Engineering an antibody Fv against Darcynin 1

The target, Darcynin 1 from Fulvivirga marina, has the sequence: MTYSILVLYRATNYWLALSREERGRFFETEIAPIIQKCDERLSIRLFDSEAFHAKTSDFMLVECQNLQDYYYFMEYLRDTELFSKPYIELNDVIIGVENGFQRFEEEEFNKE

The starting Fv has the sequences: VH: EVQLVESGGGLVQPGKSLKLSCEASGFDFFLKSMHWVRQAPGRGLESVAYISLNGKEKKYADAVKGRFTVSRDNAKNLLFLQMNILKSEDTAMYYCARKNLNSEYWGQGTMVTVSS VL: DIQMTQSPSSLPASLGDRVTINCQASQDVEDLLNWYQQKPGKAPKLLIYYVDSLADGVPSRFSGSGSGRDSSFTISSLESEDIGSYYCQQAHDGLHTFGPGTKLEIK

Structure prediction before any mutation:
């Protein structure tokens, strides 16, 4: 079963005060190793949303087979300045199952 | 749309070098580990090299260790394979590939022929 | 490197047959195991990922099972378009190694 997780967030003034070079260095040293550690078990896509949503500047789409993998990913992120400074603030987390109702109906119709 | 386009293949003599390139588009290249896979004519698939998303971890098949080097330029969405001291057994179609949990994308491949 | 083996190496079968291909890894791969189909002259196509999950657009007659070091791939009813070579691949470590392949042929 594939879970799709939308993580909606916005950049803080701490993040906006960083130079382009400082943002790049933070990503390379603090974020990239975490993504790499989870790479085999998570799929991550990043989206800009500032033009379409008043409070959410960005969101990410995480896909995984086990929610524990998503949970560990967020635990690793929590230990960085992404959350402790913070550089982002979470607005919402939405978890869904792609075609979940269709799969449920198929399983129910095949019970005999 | 995800696209991976390999280039740099050709005919080369044993002991010489080639550098393969792969241009990526349609996805966040800097978030993905990248792979080189080859297939000799009439043979099976063989993973050649792996590079982590930030380029700091690299792994190679035993057959190419010490001769091949994988690298990437995340600013330009480019993946490279430097192939040194080429041997006839390196003759193959070379593919770059993006690993994703629920999908994997391949380029069309670039042919490398190592012959006297 | 994680070594992968497959059996059988060649598999003649008739249309409508149930076909099973086995794969073994040299160490535990924690369900990070894929199956690929390659038709002659074509690039490989992902069929199954994470042991038993179908890739997008893959018909339901294809399935996977297993855990740890041992996995299998099944075609429930063989169709003529299923002819080709099949490869398992471990995705546990960074260098994703393939099995040697199984050539599926119509009798």
């Amino acid at each position: 079963m594939t879970y799709s997780i939308l993580v909606l967030y916005r950049a803080t003034n701490y993040w906006l005060a960083l130079s382009r070079e400082e943002r790049g260095r933070f990503f390379e040293t603090e974020i990239a190793p975490i993504i790499q550690k989870c790479d085999e078990r998570l799929s991550i896509r990043l989206f800009d949303s500032e033009a379409f949503h008043a409070k959410t500047s960005d969101f990410m789409l995480v896909e995984c087979q086990n929610l524990q993998d998503y949970y560990y990913f967020m635990e690793y992120l929590r230990d960085t300045e992404l959350f402790s400074k913070p550089y982002i603030e979470l607005n919402d987390v939405i978890i869904g199952v792609e075609n979940g109702f269709q799969r449920f109906e198929e399983e129910e119709f095949n019970k005999e | 749309e995800v696209q991976l386009v390999e280039s740099g293949g050709g005919l080369v003599q044993p002991g010489k070098s080639l550098k393969l390139s792969c241009e990526a588009s349609g996805f966040d290249f800097f978030l993905k580990s990248m792979h080189w896979v080859r297939q000799a004519p009439g043979r099976g698939l063989e993973s050649v090299a792996y590079i982590s998303l930030n380029g700091k971890e690299k792994k190679y098949a035993d057959a190419v260790k010490g001769r091949f080097t994988v690298s990437r330029d995340n600013a330009k969405n480019l993946l490279f394979l430097q192939m040194n001291i080429l041997k006839s057994e390196d003759t193959a179609m070379y593919y770059c590939a993006r690993k994703n949990l629920n999908s994997e994308y391949w380029g069309q491949g670039t042919m490398v022929t190592v012959s006297s | 490197d994680i070594q992968m083996t497959q059996s059988p190496s060649s598999l003649p079968a008739s249309l409508g047959d149930r076909v099973t291909i086995n794969c073994q890894a040299s160490q535990d791969v924690e369900d990070l195991l894929n199956w690929y189909q390659q038709k002659p002259g074509k690039a490989p196509k992902l069929l199954i990922y994470y042991v038993d999950s179908l890739a997008d657009g893959v018909p339901s007659r294809f399935s996977g099972s297993g855990s740890g070091r041992d996995s299998s791939f099944t075609i429930s009813s063989l169709e003529s378009e299923d002819i080709g070579s099949y490869y398992c691949q471990q995705a546990h470590d960074g260098l994703h190694t393939f099995g040697p392949g199984t050539k599926l042929e119509i009798k």

The site runs from a helical face bearing F27, E28, A32, I35, Q36 and D39, through a loop with E40, R41 and L42, into the strand from S43 to L46. E63, C64 and Q65 lie alongside. Binder residues are marked HC (heavy chain) or LC (light chain), unmarked residues belong to the target, and numbering is sequential along each chain. All structures and binding effects described here are computed, and none has been measured.

The first mutant combines HC K56A in CDR-H2 with HC K99R and HC N100D in CDR-H3, and predicted binding is improved. HC D100 keeps the asparagine's hydrogen bond to S43, HC R99 comes just within reach of E40, and HC 56 has no lasting contact in either form. Elsewhere, HC N54 gains a hydrogen bond to the E28 backbone and LC D31 a salt bridge with R41, while HC N102 loses its bond to E63. No single edit can be credited, and all three enter the working design.

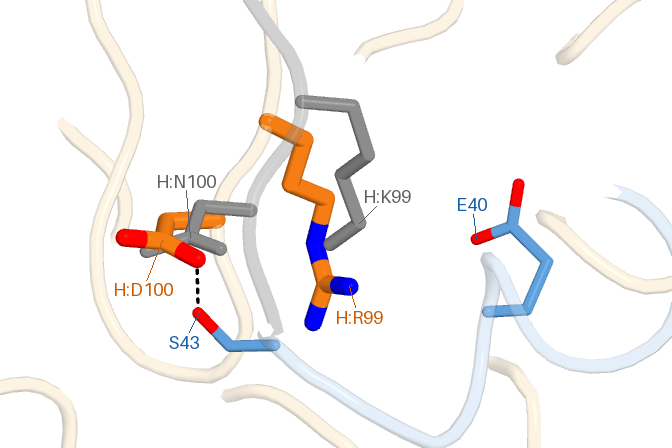
HC N100D and HC K99R near E40 and S43, with old side chains in gray, new ones in orange and target residues in blue. In every panel, a dashed line is a polar contact in that particular model; the description keeps to bonds found in a majority of the models.

With HC S33N alone, in CDR-H1, the modelled interface improves. Serine hydrogen-bonds to Q36 and D39, whereas asparagine bonds to D39 and also packs against it. The larger amide probably fills this polar spot more snugly, and it is carried forward.

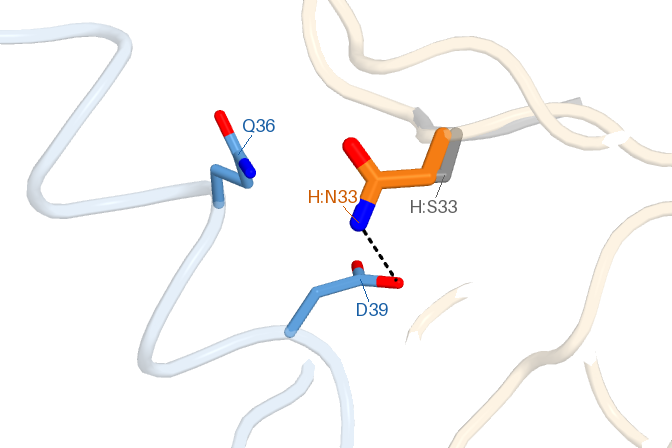
HC S33N beside Q36 and D39.

A mutant carrying HC Y50M, HC L53V, HC D100Q and LC Y50D is much less likely to bind, by the model. HC L53 in CDR-H2 lies against F27, A32, I35 and Q36, but the shorter valine misses F27 and I35. In CDR-L2, aspartate loses the tyrosine's hydrogen bonds to the E40 and R41 backbone and its packing on E40 and Q65. HC Q100 still bonds to S43, and HC M50 gives up only a faint contact with Q36, so the first two losses are the likelier causes.

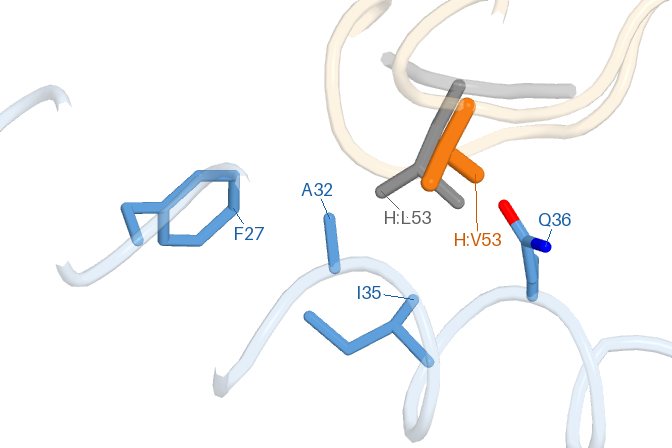
HC L53V with F27, A32, I35 and Q36.

The single edit HC L53Y greatly reduces predicted binding. Tyrosine also misses F27 and I35, and the binder shifts, parting HC L31 from L46 and HC N33 from D39. Since both a smaller and a larger side chain lose the same contacts, this hydrophobic patch appears to select for leucine's shape.

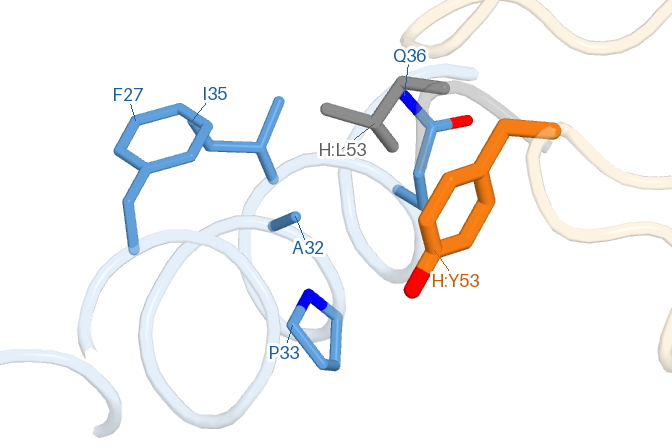
HC L53Y among F27, A32, P33, I35 and Q36.

When HC L31S is combined with LC Y49H, LC Y50H and LC S53G, the modelled interface deteriorates sharply. Serine cannot reproduce the leucine's packing on F27 and L46 in CDR-H1. Histidine at the framework position LC 49 loses the hydrogen bond to Q65, and at LC 50 it retains only the bond to the E40 backbone. LC G53 drops a slight contact with Q65. Both chains lose ground, so the cost may be shared.

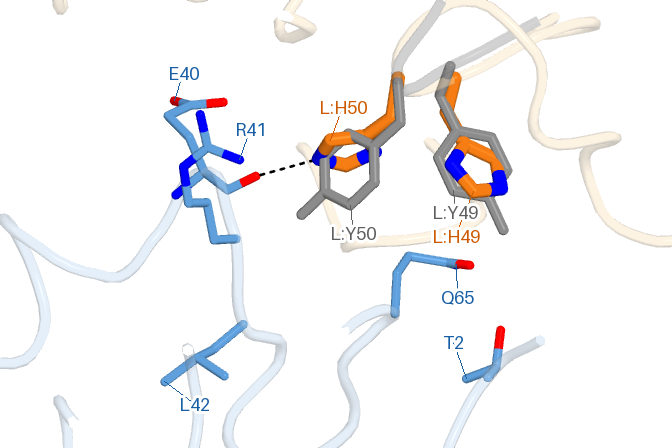
LC Y50H and LC Y49H near E40, R41 and Q65.

Predicted binding is much reduced by HC S52T, HC N54D, LC Y49F and LC A91S together. The threonine still packs on Q36 and the serine, like the alanine, only grazes E40. However, HC D54 lacks the side-chain NH that can donate a hydrogen bond to the E28 backbone, and LC F49 lacks the hydroxyl that bonds to Q65. Both bonds disappear, as does HC L53's packing on F27. Substitutions that preserve shape can still remove a useful donor.

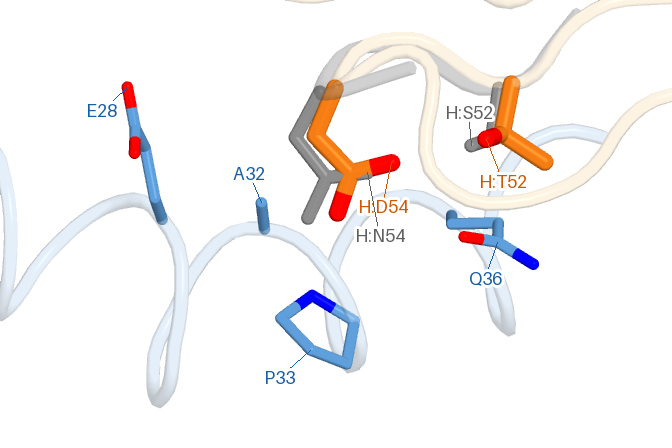
HC N54D and HC S52T with E28, A32 and Q36.

The edits HC D28L, HC Y50W and LC D31E leave the Fv far less likely to bind, by the model. Leucine cannot make the CDR-H1 aspartate's hydrogen bond to the L46 backbone. In CDR-L1, glutamate keeps the charge but loses the salt bridge with R41, suggesting that length matters too. Tryptophan, like tyrosine, only brushes Q36. Elsewhere, HC D100 moves close to the like-charged D39, and HC L53 leaves F27.

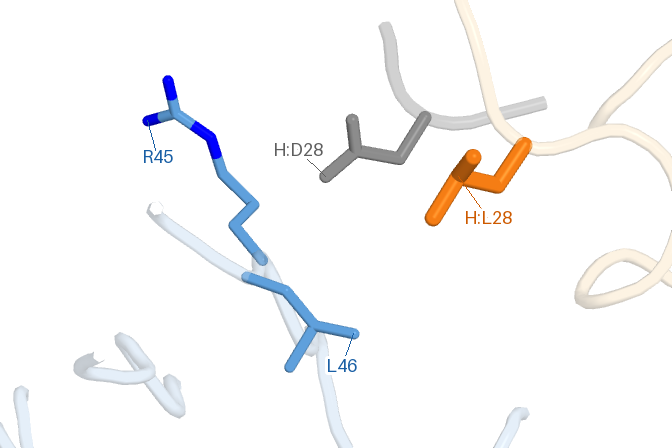
HC D28L next to R45 and L46.

HC N54K, on its own, makes the modelled interface deteriorate markedly. Lysine still bonds to the E28 backbone and packs on A32, so its own contacts do not explain the result. The losses are at HC L53, which leaves F27, and HC R99, which loses a salt bridge with E40. The long side chain may disturb how CDR-H2 sits on the helix.

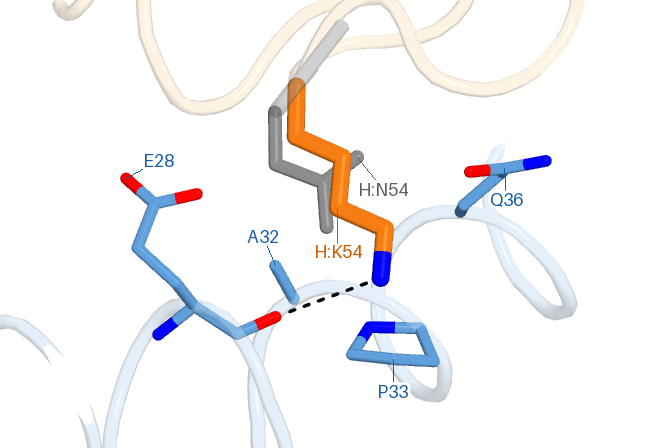
HC N54K with E28, A32, P33 and Q36.

For HC F30H, HC D100L and LC S53A, predicted binding is greatly reduced. The more polar histidine loses the phenylalanine's packing on F27, and HC L53 lets go of that ring too. Leucine cannot hydrogen-bond to S43, and although LC A53 grazes Q65 as serine does, LC Y50 loses its backbone bonds. Poorer coverage of F27 is a plausible part of the cost.

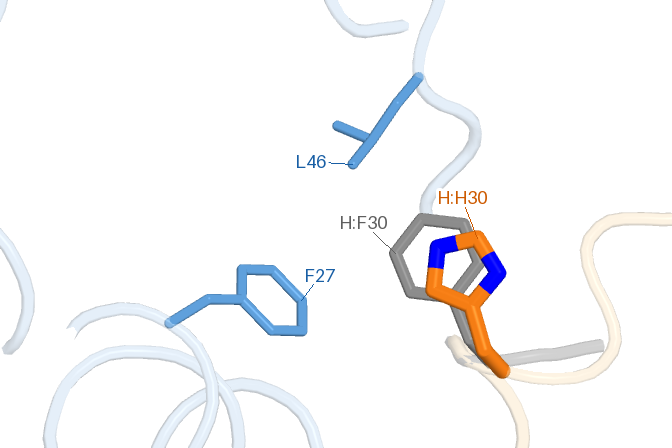
HC F30H near F27 and L46.

The mutant with HC L31F, HC N33F, HC Y50R and HC N54L is much less likely to bind, by the model, which cannot place it reliably on the target. Its new contacts are therefore unknown. The edits enlarge a residue that packs on F27 and L46, and remove the amides that bond to D39 and the E28 backbone.

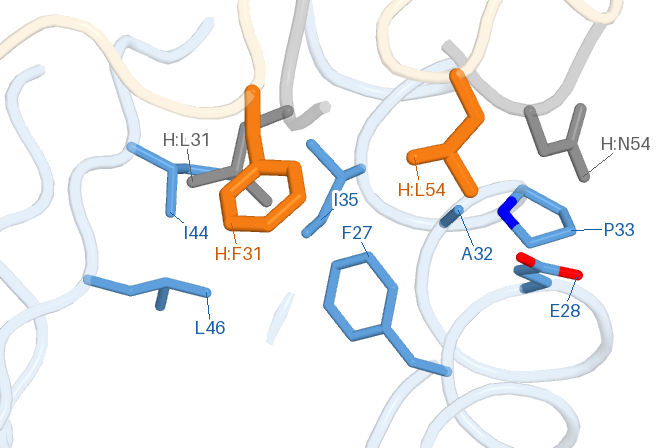
HC L31F and HC N54L with F27, E28, A32 and L46.

Combining HC D28Y, HC L53F, HC N54Y and LC E30Y also greatly reduces predicted binding, and no dependable pose emerges. Aromatic rings replace the partners of the L46 and E28 backbones, the leucine on the helix and a glutamate paired with R41. Crowding and lost polar contacts could both contribute.

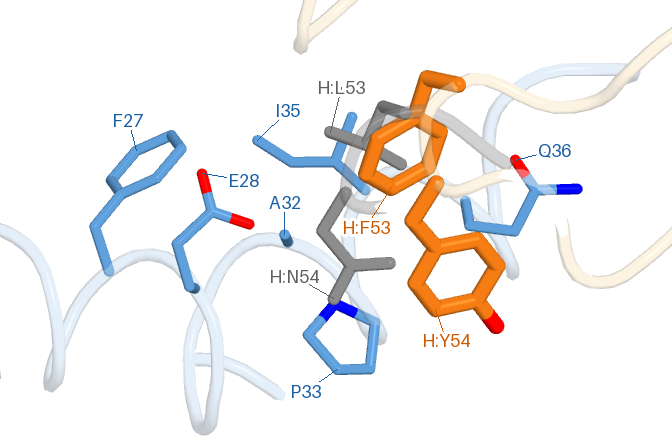
HC L53F and HC N54Y with F27, E28, A32, I35 and Q36.

With HC S52A, HC L101E, HC E104A and LC H92Y, the modelled interface improves. At HC 101 in CDR-H3, leucine packs on E63 and C64, whereas glutamate lies along R41, L42, C64 and Q65 and hydrogen-bonds to Q65. Its methylenes can pack while its tip takes a polar partner. HC A52 still rests on Q36, and neither HC 104 nor LC 92 makes a lasting contact before or after.

In the same mutant, HC L31 gains I44, HC K32 forms a salt bridge with D39 and HC N33 bonds to the Q36 backbone, while the links from HC R99 to E40 and HC D100 to S43 are lost. The glutamate is a plausible contributor but is not tested alone. All four edits join the working design.

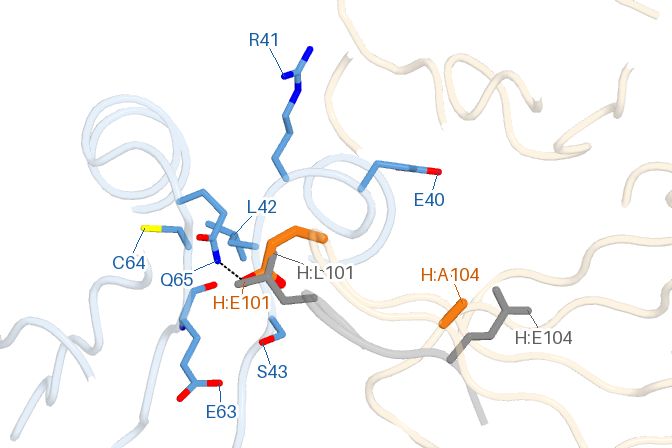
HC L101E and HC E104A, with R41, L42, E63, C64 and Q65.

Against this working design, HC Y50D, HC N54D and LC D31E reduce predicted binding steeply, leaving no trustworthy pose. They alter the partners of Q36, the E28 backbone and R41. They also add negative charge facing an already acidic surface, which may be repulsive.

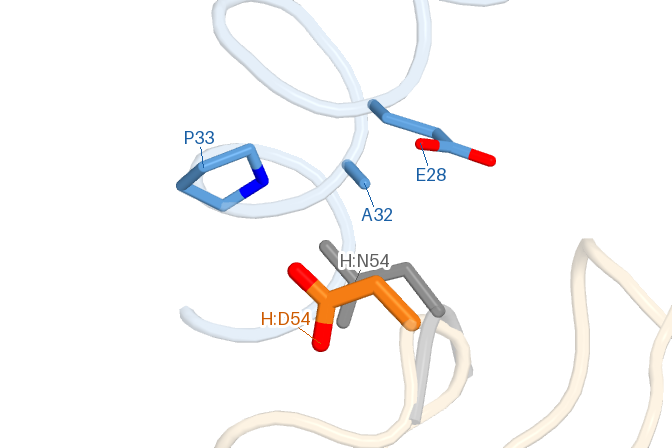
HC N54D near E28, A32 and P33.

A mutant with HC D28N, HC Y50W, HC R99N and LC Y50H is less likely to bind, by the model. HC N28 preserves the bond to the L46 backbone, and HC 99 skims D39 either way. Tryptophan packs on Q36 without the hydrogen bond that tyrosine now makes, and LC H50 loses both the R41 backbone and Q65. The two tyrosine replacements are the likeliest causes.

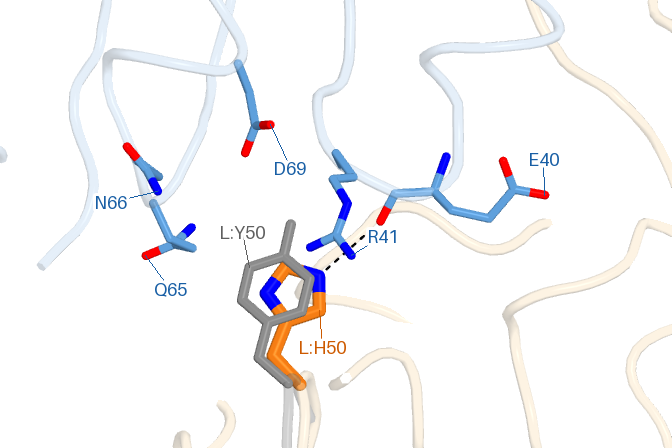
LC Y50H with E40, R41 and Q65.

Under HC N33Y, HC Y50R and LC Y49R, the modelled interface deteriorates severely. Both arginines form salt bridges with E40, but their former hydrogen bonds to Q36 and Q65 are gone. HC Y33 packs on Q36 and D39 without bonding to either, and HC K32 and HC N54 lose their links to D39 and E28. The new charge pairs apparently do not compensate for the existing network.

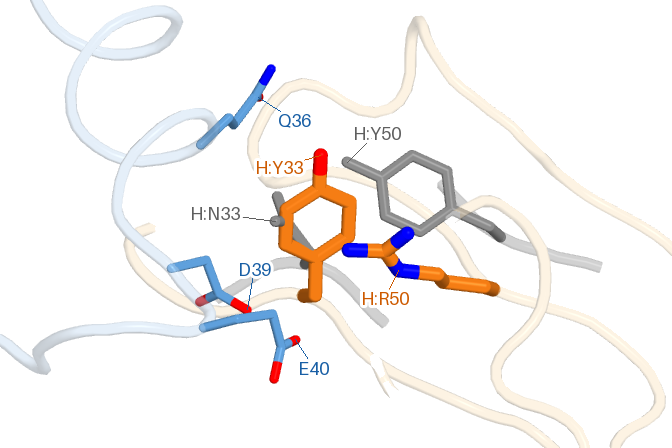
HC N33Y and HC Y50R with Q36, D39 and E40.

Predicted binding is far lower with HC A52N, HC L53F and LC L32E, and the model finds no convincing placement. The heavy-chain edits add bulk against the helix. LC L32 in CDR-L1 packs on E40 and R41, so a glutamate there might be repelled by E40.

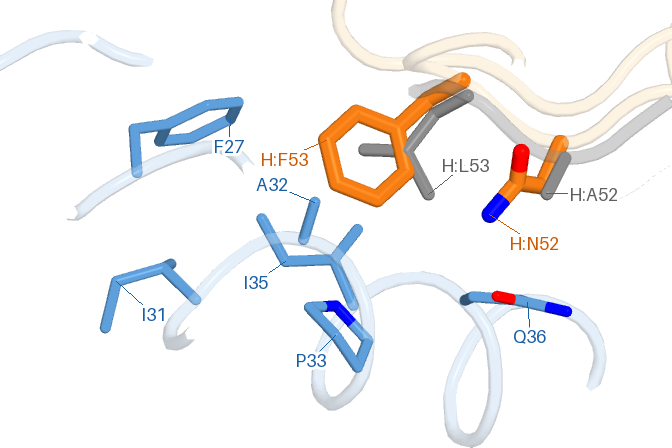
HC L53F and HC A52N, laid onto the earlier design's pose, with F27, A32, I35 and Q36.

HC N33S, HC R99K, HC D100N and HC E101L restore four starting residues, and predicted binding is greatly reduced. Serine bonds to Q36 but loses D39, and leucine keeps R41, L42 and C64 but loses Q65. HC 99 and HC 100 remain peripheral, while HC D28 and HC K32 lose their bonds to L46 and D39. This agrees with the earlier gain from asparagine at HC 33, without isolating HC 101.

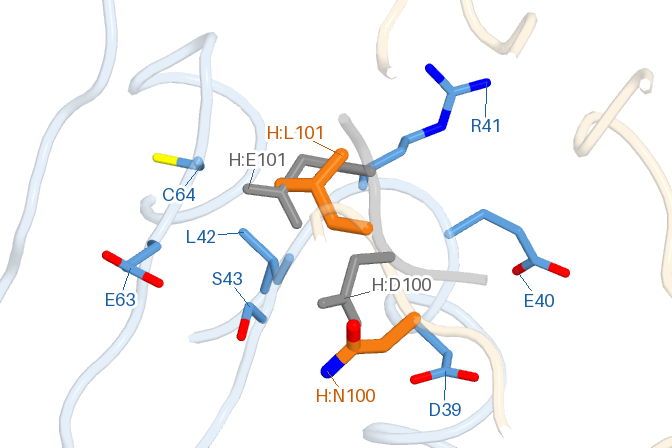
HC E101L and HC D100N with R41, L42, S43 and C64.

The combination HC Y50N, HC N54Y and LC D31Y is much less likely to bind, by the model, and its pose is uncertain. The edits replace the side chains that bond to Q36, the E28 backbone and R41, but their effects cannot be separated.

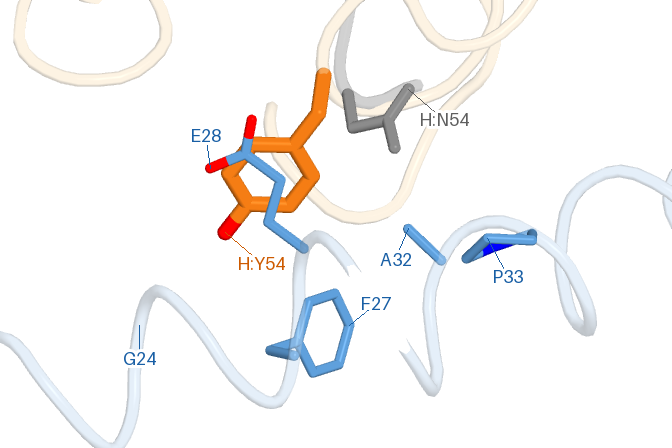
HC N54Y near F27, E28 and A32.

The best design overall is the working design, with HC S33N, S52A, K56A, K99R, N100D, L101E and E104A, plus LC H92Y. Its predicted binding is greatly improved over the start, and its interface is modelled with confidence.

Its sequences are: VH: EVQLVESGGGLVQPGKSLKLSCEASGFDFFLKNMHWVRQAPGRGLESVAYIALNGAEKKYADAVKGRFTVSRDNAKNLLFLQMNILKSEDTAMYYCARRDENSAYWGQGTMVTVSS VL: DIQMTQSPSSLPASLGDRVTINCQASQDVEDLLNWYQQKPGKAPKLLIYYVDSLADGVPSRFSGSGSGRDSSFTISSLESEDIGSYYCQQAYDGLHTFGPGTKLEIK

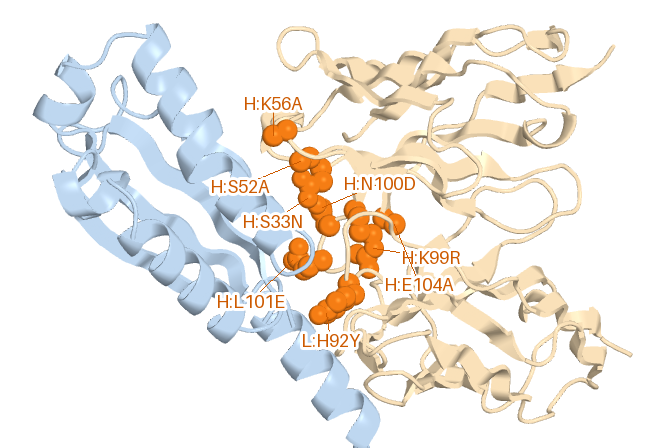
The final complex, with the target pale blue, the binder pale orange and side chains that differ from the start as orange spheres.

The predictions favor a close-fitting hydrophobic cover for F27, I35, I44 and L46, supplied by HC F30, HC L31 and HC L53. Around it, they favor asparagine at HC 33 for Q36 and D39, lysine at HC 32 for D39, tyrosine at HC 50 for Q36, and compact hydrogen-bonding residues at HC 54 and HC 28 for the E28 and L46 backbones. On the other side, R41 pairs with the acidic LC E30 and LC D31, while LC L32, LC Y49, LC Y50, LC H96 and HC E101 supply packing and hydrogen bonds across E40, R41 and Q65.

The model disfavors tyrosine at HC 53 and lysine at HC 54, each tested alone. Combined mutants also argue against uncovering F27, adding bulk along the helix, replacing the interface tyrosines and trading established hydrogen bonds for new charges near E40.